# Stepwise mutation of a nanobody against the ATP synthase epsilon chain

Target, the ATP synthase epsilon chain from Planctomycetota: MSDFTKPLKCVIISPAGKLLDCSAVGVTFIAHDGSVGVLSNHMPMLCELGLGIMEVELVSTAPKTTPKKFALIDGGFALIHSNMINIIANDAVPGWDLKKEKIDILIESGKKKIKGVPETSEIYTHQTKKNALLEKLVAIAG

Starting nanobody (VHH), 113 residues numbered sequentially rather than by an antibody scheme: DVQLVESGGGLVQPGGSLRLSCAASESISSLSALAWYRQGPGEQRELVAVIVTPIAIIYADSVKGRFTISRDNAKNMVYLLMSNLRPEDTAVYYCNRIDDDPWGQGTQVTVSS

Structure prediction before any mutation:
């Protein structure tokens, strides 16, 4: 099985910058209609990203470690081809190198955006879910 | 290897419009992500817009509603229509595939009165 000698290259990019460029064992992300897992030599695919936490299993040279990185992805596209996955995100918040204070600022900003917005609106429900995922990101990455 | 050549830059007044073009030397796969980047004086290169298909497009917040990216696969072209230009849009604009190196020469856009 030659497929498993070549790790998957994972790139996460948003308009704010490139957040990750690494070799991965596998990647799990939230598509519009469900969770998708990608391993080495996956078929070419383009899919729309939903709102969710993405998991990247990193390649490790240390024999007893399986390091993982988590990021909140809020929309965009996942493009898989040539043993590479490009996450082209509308918005992305990395779970690594992140201070809790920064996450709290993002949650407060989100709460301000929905003040006076009807609770039945898509804007309100989207932001409420996003705030909950930001708290989860702190818990699982921290 | 595919070469991408930018053109269409120039000097324009604030509020003006420009259309940038990016010509590919060969056909580009419909599953390739194509992007416009820009680099202002003393700034790092930043992503402006990405297109994969006509319904799979991302814009930087600073250009949403003012810039439109499009592609014509039959002509091997990528375009950036820039409207309501501001002095802060002054930069060298680059076209490239999202996962590719090296970069072309770019095309200069200068927004000044």
């Amino acid at each position: 099985m030659s497929d498993f000698t070549k790790p998957l290259k994972c790139v996460i990019i948003s308009p704010a910058g490139k957040l990750l460029d690494c070799s991965a064992v596998g990647v799990t992300f939230i598509a519009h209609d469900g969770s998708v897992g990608v391993l080495s030599n996956h078929m070419p695919m383009l899919c729309e990203l939903g709102l969710g936490i993405m998991e990247v299993e990193l390649v490790s040279t240390a024999p007893k470690t399986t390091p993982k990185k988590f990021a909140l992805i809020d929309g965009g596209f996942a493009l898989i081809h040539s043993n590479m996955i490009n996450i082209i995100a509308n918005d992305a918040v990395p779970g690594w190198d992140l201070k809790k204070e920064k996450i709290d600022i993002l949650i407060e900003s989100g709460k301000k955006k929905i003040k006076g917005v009807p609770e039945t609106s898509e804007i309100y429900t989207h932001q409420t879910k996003k705030n909950a995922l930001l708290e989860k990101l702190v818990a699982i990455a921290g | 290897d595919v070469q991408l050549v930018e053109s269409g830059g120039g000097l324009v007044q604030p509020g003006g419009s420009l259309r940038l073009s990016c010509a590919a030397s060969e056909s580009i796969s419909s599953l390739s992500a194509l992007a416009w980047y820009r680099q202002g004086p003393g700034e790092q290169r930043e992503l402006v817009a990405v297109i994969v298909t006509p319904i799979a497009i991302i814009y930087a917040d600073s250009v949403k509603g003012r810039f439109t990216i499009s592609r014509d696969n039959a002509k091997n072209m990528v375009y950036l229509l820039m409207s309501n230009l501001r002095p802060e849009d002054t930069a060298v604009y680059y076209c490239n595939r999202i996962d590719d190196d090296p970069w072309g020469q770019g095309t200069q856009v200068t927004v000044s009165s």

The site was a largely hydrophobic surface of target strands and adjoining loops. In the binder's CDR2, Val50, Val52 and Ala56 met target Ile88, Leu46 and Phe77, respectively, with binder Ile58 lying alongside. Binder Leu31 in CDR1 rested on target Leu79, and framework Leu47 on target Ile13 and Pro15. From CDR3, Ile98 reached target Ile13, and Asp99 reached target Met84.

All structures and changes in binding described here were computed, not measured. Each step introduced one mutation into the parent, the best binder design up to that point.

## Step 1: Tyr59→Ile

Binder Tyr59 in CDR2, which only grazed target Pro15, was replaced with isoleucine. Computed binding stayed about the same, and the parent was kept. Ile59 found no lasting partner, while binder Leu47 gained a contact with target Ser14. The tyrosine ring had probably contributed little.

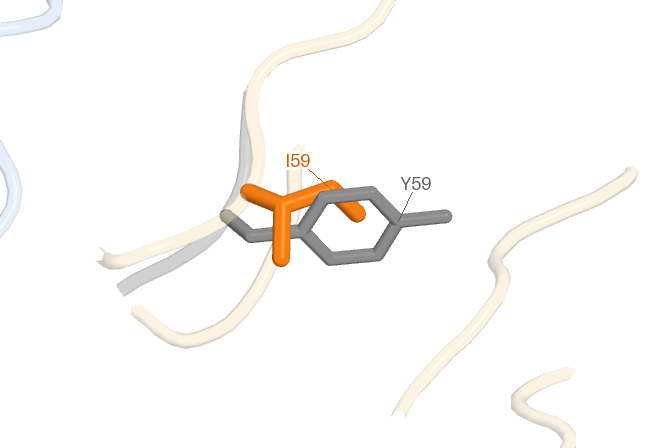
Tyr59→Ile, with the old side chain gray and the new one orange; target residues, blue in close-ups, are too distant to appear here. Each close-up shows one of several predicted models, with close polar atoms joined by dashes; the discussion ignores those that don't recur across predictions.

## Step 2: Ile58→His

Histidine replaced binder Ile58, a CDR2 residue nestled against target Pro15, Phe77, Ile88 and Ala89. The variant came out far behind in the prediction and was discarded. It could not be placed reliably on the target, so its contacts were unknown. A polar imidazole may have been poorly suited to this nonpolar patch.

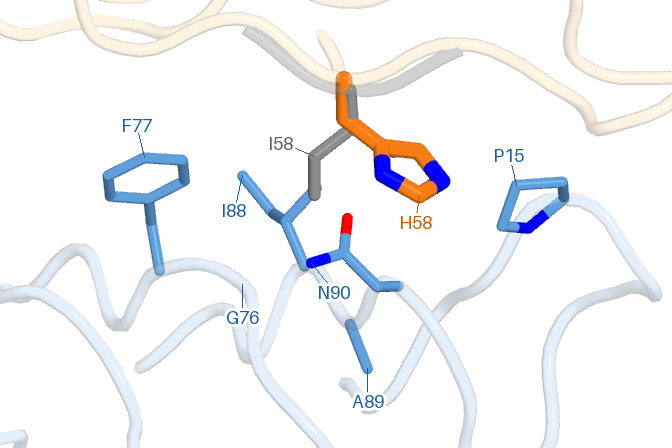
Ile58→His, laid onto the parent's pose, with target Pro15, Phe77, Ile88 and Ala89.

## Step 3: Ile58→Leu

The same Ile58, against target Pro15, Phe77, Ile88 and Ala89, was changed to leucine. This design outperformed the parent in silico and replaced it. Leu58 gave up target Phe77, kept the other partners and reached Asn90. Elsewhere, binder Leu31 picked up target Pro44, and binder Ile98 picked up target Asn86. Moving the branch point outward probably improved the fit while preserving hydrophobicity.

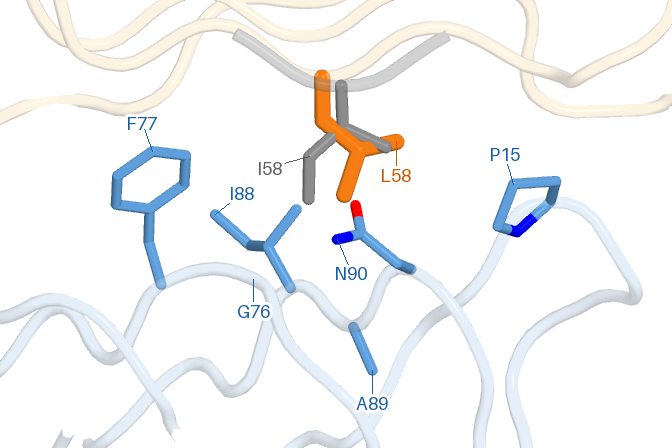
Ile58→Leu among target Pro15, Phe77, Ile88, Ala89 and Asn90.

## Step 4: Ala33→Gly

Binder Ala33 in CDR1, in light contact with target Leu79 and Ile88, became glycine. Computed binding went down, so alanine stayed. Gly33 brushed only Leu79, and binder Leu47 and Ala60 both lost contact with target Pro15. Removing the methyl group may have loosened the backbone and altered how the nanobody sat.

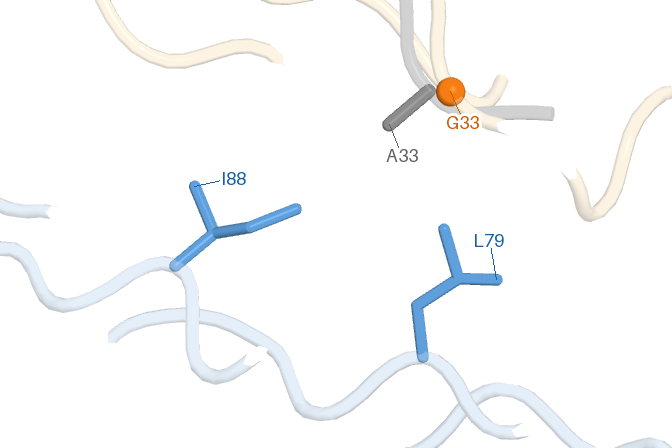
Ala33→Gly beside target Leu79 and Ile88.

## Step 5: Ile55→Arg

Arginine was introduced in place of binder Ile55, which skimmed target Phe77 from CDR2. The mutation came out ahead in the prediction and was carried forward. Arg55 likewise only skimmed Phe77, so the contacts did not explain the gain. One possibility is that a charged side chain suited this peripheral position better than a hydrophobic one.

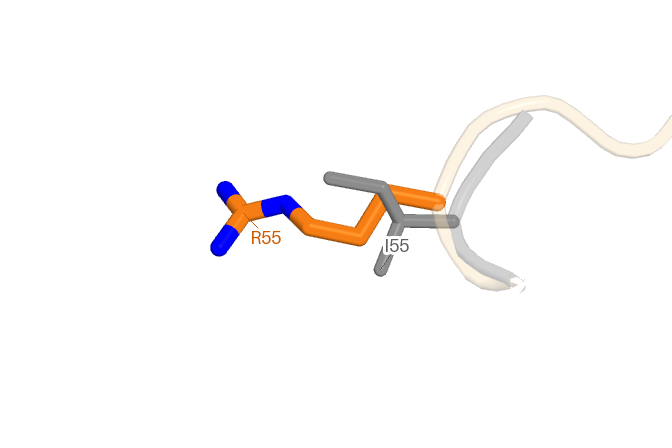
Ile55→Arg, with no target residue near enough to be drawn.

## Step 6: Asp99→Gly

Binder Asp99 in CDR3 was mutated to glycine. In the current parent it formed salt bridges with target Lys9 and Lys18 and leaned on Val11, but also lay near the like charge of target Asp21. The variant underperformed in silico and was dropped. Gly99 retained only a faint contact with Lys9. Losing the salt bridges and packing, with nothing in their place, probably outweighed any relief from repulsion.

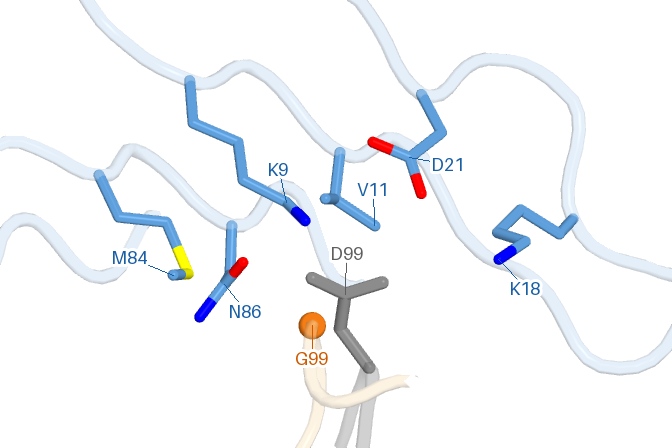
Asp99→Gly with target Lys9, Val11, Lys18 and Asp21.

## Step 7: Leu31→Met

Binder Leu31 in CDR1, by now resting on target Pro44 and His81, was exchanged for methionine. The two designs were about level in the prediction, and leucine was retained. Met31 kept His81 and traded Pro44 for target Leu79, apparently an even exchange of nonpolar contacts.

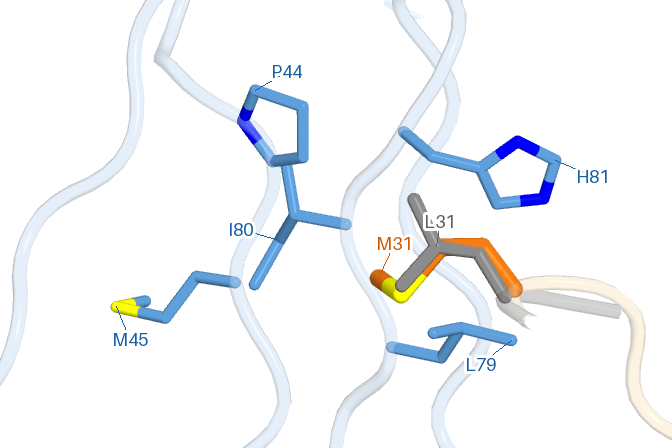
Leu31→Met near target Pro44, Leu79 and His81.

## Step 8: Leu31→Phe

Phenylalanine was next substituted for Leu31, the binder's contact with target Pro44 and His81. Computed binding was essentially unchanged, and the parent stood. Phe31 held both partners and added a backbone hydrogen bond to His81. That bond brought no evident benefit, and the position seemed tolerant of different hydrophobic shapes.

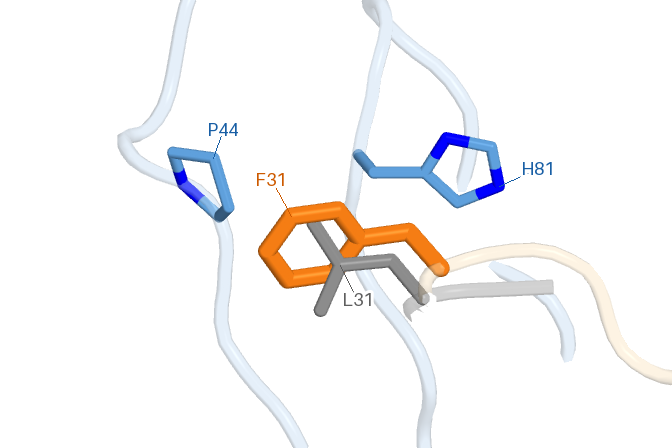
Leu31→Phe beside target Pro44 and His81.

## Step 9: Ala33→Ile

Binder Ala33, just within reach of target Leu79 and Ile88, was changed to isoleucine. Computed binding fell sharply, and the mutation was rejected. Ile33 pressed against target Leu79, Asn86 and Ile88, but binder Ala60 lost target Pro15. The added bulk may have propped the surfaces apart. Together with the glycine result, this suggested a space sized for a methyl group.

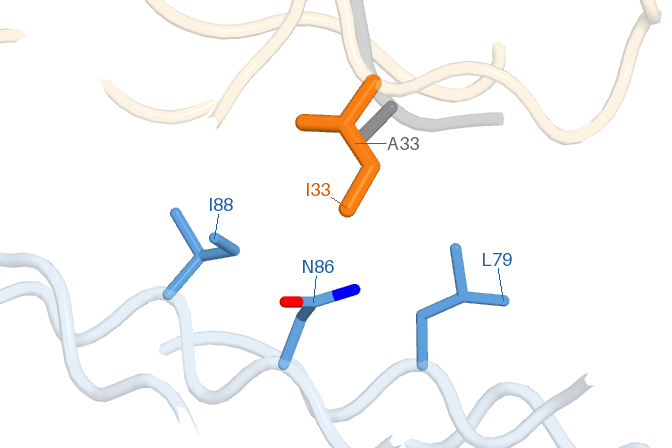
Ala33→Ile with target Leu79, Asn86 and Ile88.

## Step 10: Asp99→Pro

Proline replaced binder Asp99, which paired with target Lys9 and Lys18, touched Val11 and sat close to Asp21. Computed binding went up, making this variant the new parent. Pro99 had no salt bridges but lay against target Val11 and Met84. Unlike glycine, proline removed the charge near Asp21 while supplying nonpolar surface and restraining the backbone, a combination that probably more than repaid the lost ion pairs.

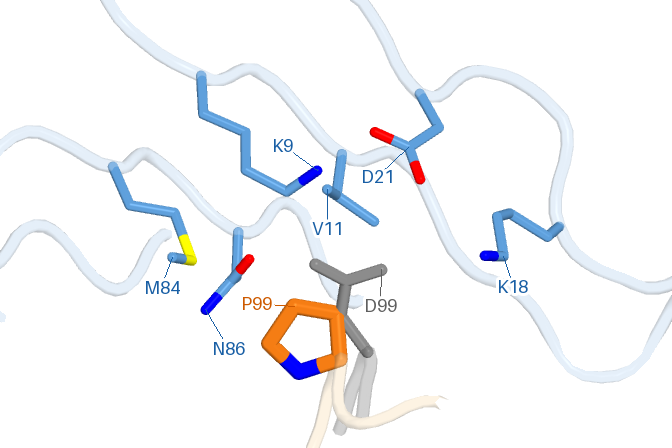
Asp99→Pro with target Lys9, Val11, Lys18, Asp21 and Met84.

## Step 11: Ile98→Gln

Binder Ile98 in CDR3, seated on target Ile13 and Ile88, became glutamine. The design came out behind in the prediction and was set aside. Gln98 kept Ile13 but lost Ile88. A polar amide was probably a poor substitute for hydrocarbon next to these aliphatic side chains.

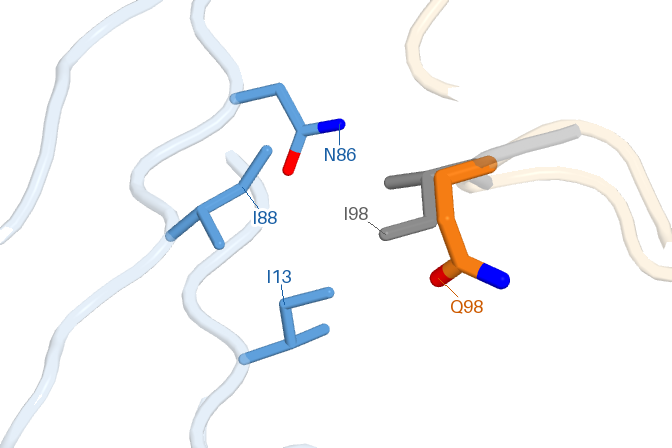
Ile98→Gln near target Ile13, Asn86 and Ile88.

## Step 12: Pro99→Lys

Lysine took the place of binder Pro99, which contacted target Val11 and Met84. It underperformed in silico by a wide margin, and proline stayed. No dependable model of the complex emerged, so any explanation was tentative. The mutation removed the ring and may have brought a positive charge close to target Lys9 and Lys18.

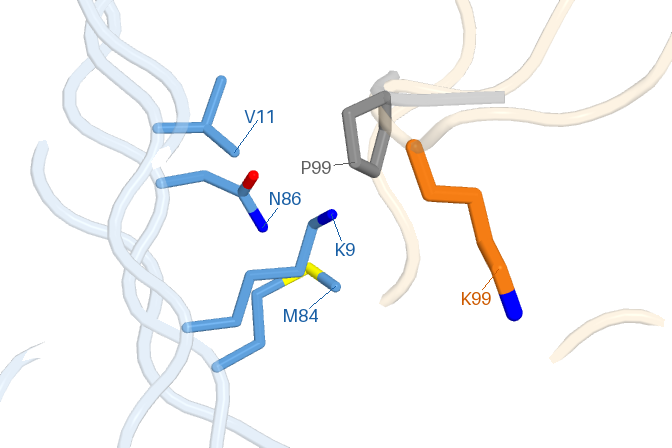
Pro99→Lys with target Lys9, Val11, Met84 and Asn86.

## Step 13: Val50→Met

Binder Val50 in CDR2, which abutted target Ile88, was mutated to methionine. Computed binding declined, leaving the parent in place. Met50 reached target Phe77 as well as Ile88, and binder Pro99 gained target Asn86, but binder Leu47 and Leu58 both came away from target Pro15. The longer side chain seemed to win its new contact at the expense of neighboring packing.

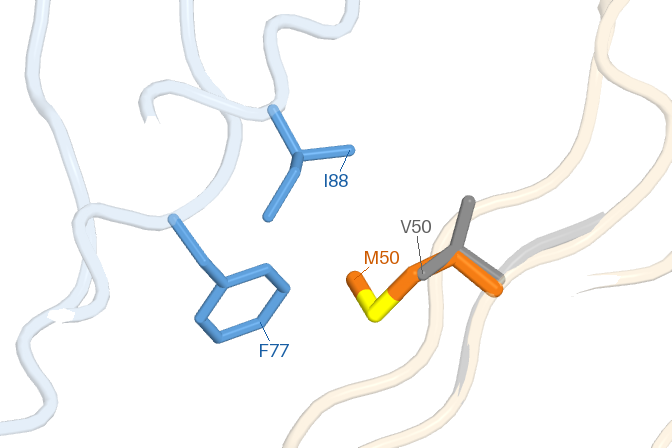
Val50→Met beside target Phe77 and Ile88.

## Step 14: Pro99→Glu

Binder Pro99, lying on target Val11 and Met84, was changed to glutamate. The variant trailed the parent in the prediction and was not kept. Glu99 lost Val11, retained Met84, and both touched and hydrogen-bonded to target His81. The new bond probably could not make up for proline's rigidity and its contact with Val11.

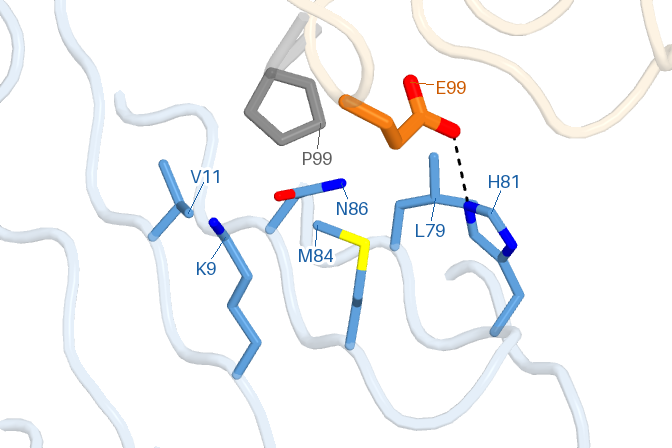
Pro99→Glu with target Lys9, Val11, His81 and Met84.

## Step 15: Val50→Ile

Isoleucine was substituted for binder Val50, opposite target Ile88. This design underperformed in silico, so valine remained. Ile50 had the same partner, and the contacts alone did not account for the loss. As with methionine, the side chain may have been too large for the space.

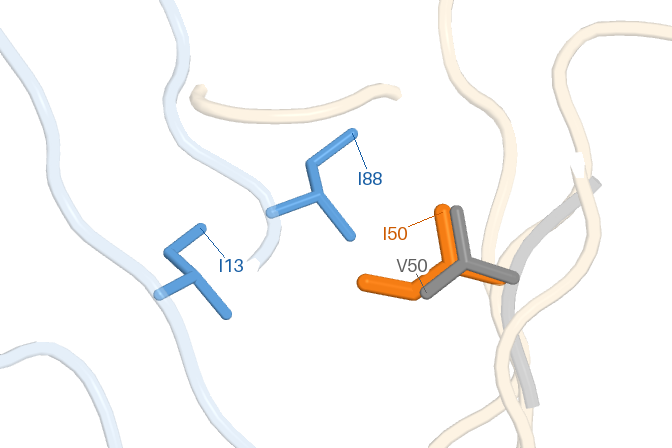
Val50→Ile near target Ile13 and Ile88.

## Step 16: Ile98→Phe

Binder Ile98, in contact with target Ile13 and Ile88, was exchanged for phenylalanine. Computed binding dropped steeply, and the mutation was discarded. Phe98 kept both partners and added target Asn86, so lost contacts were not an evident cause. A broad, rigid ring may have fitted poorly where a compact aliphatic group had sat.

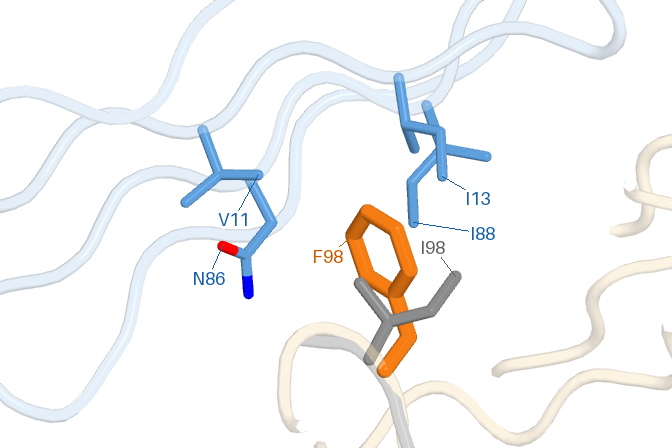
Ile98→Phe among target Val11, Ile13, Asn86 and Ile88.

## Step 17: Thr53→Tyr

Binder Thr53 in CDR2, which made glancing contact with target Leu46, became tyrosine. The variant came out behind in the prediction and was not adopted. Tyr53 had no persistent contact with the target, although binder Leu47 gained target Ser14. The reason was unclear, but the large ring may have disturbed the loop without finding a partner.

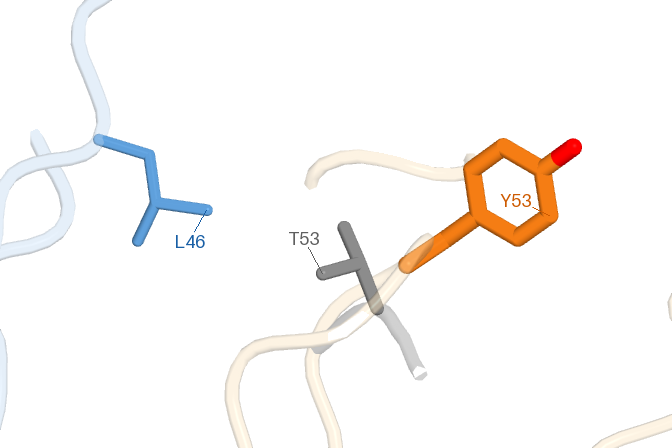
Thr53→Tyr beside target Leu46.

## Final design and the target's preferences

The best design combined Ile55→Arg, Ile58→Leu and Asp99→Pro. It far outperformed the starting nanobody in silico, and its interface was predicted with confidence.

Final sequence: DVQLVESGGGLVQPGGSLRLSCAASESISSLSALAWYRQGPGEQRELVAVIVTPRAILYADSVKGRFTISRDNAKNMVYLLMSNLRPEDTAVYYCNRIPDDPWGQGTQVTVSS

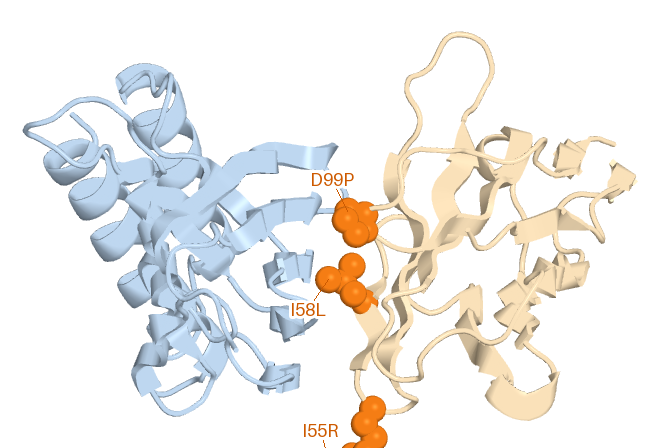
The final complex, with the target pale blue, the binder pale orange and the side chains that differ from the start as orange spheres.

The predictions favored a closely fitted, nonpolar interface built mainly from CDR2 and CDR3. Binder Leu58 covered target Pro15, Ile88, Ala89 and Asn90, while binder Val50 and Ile98 converged on target Ile88, with Ile98 also meeting target Ile13. Binder Pro99 lay on target Val11 and Met84. Around them, binder Leu31, Val52 and Ala56 covered the target patch of Leu46, Phe77 and Leu79, and framework Leu47 and Ala60 rested on target Pro15.

Among the binder residues tried, the predictions favored leucine at 58, isoleucine at 98, proline over charged residues or glycine at 99, alanine at 33 and valine at 50. Position 31 accepted leucine, methionine or phenylalanine. At the periphery, arginine was preferred at 55 and threonine at 53, for uncertain reasons. The changes to avoid were polar groups at 58 and 98, lysine at 99, glycine at 33, and extra bulk at 33, 50 or 98. Larger side chains at those three positions often added local contacts while computed binding went down, in some cases with a loss of packing on target Pro15.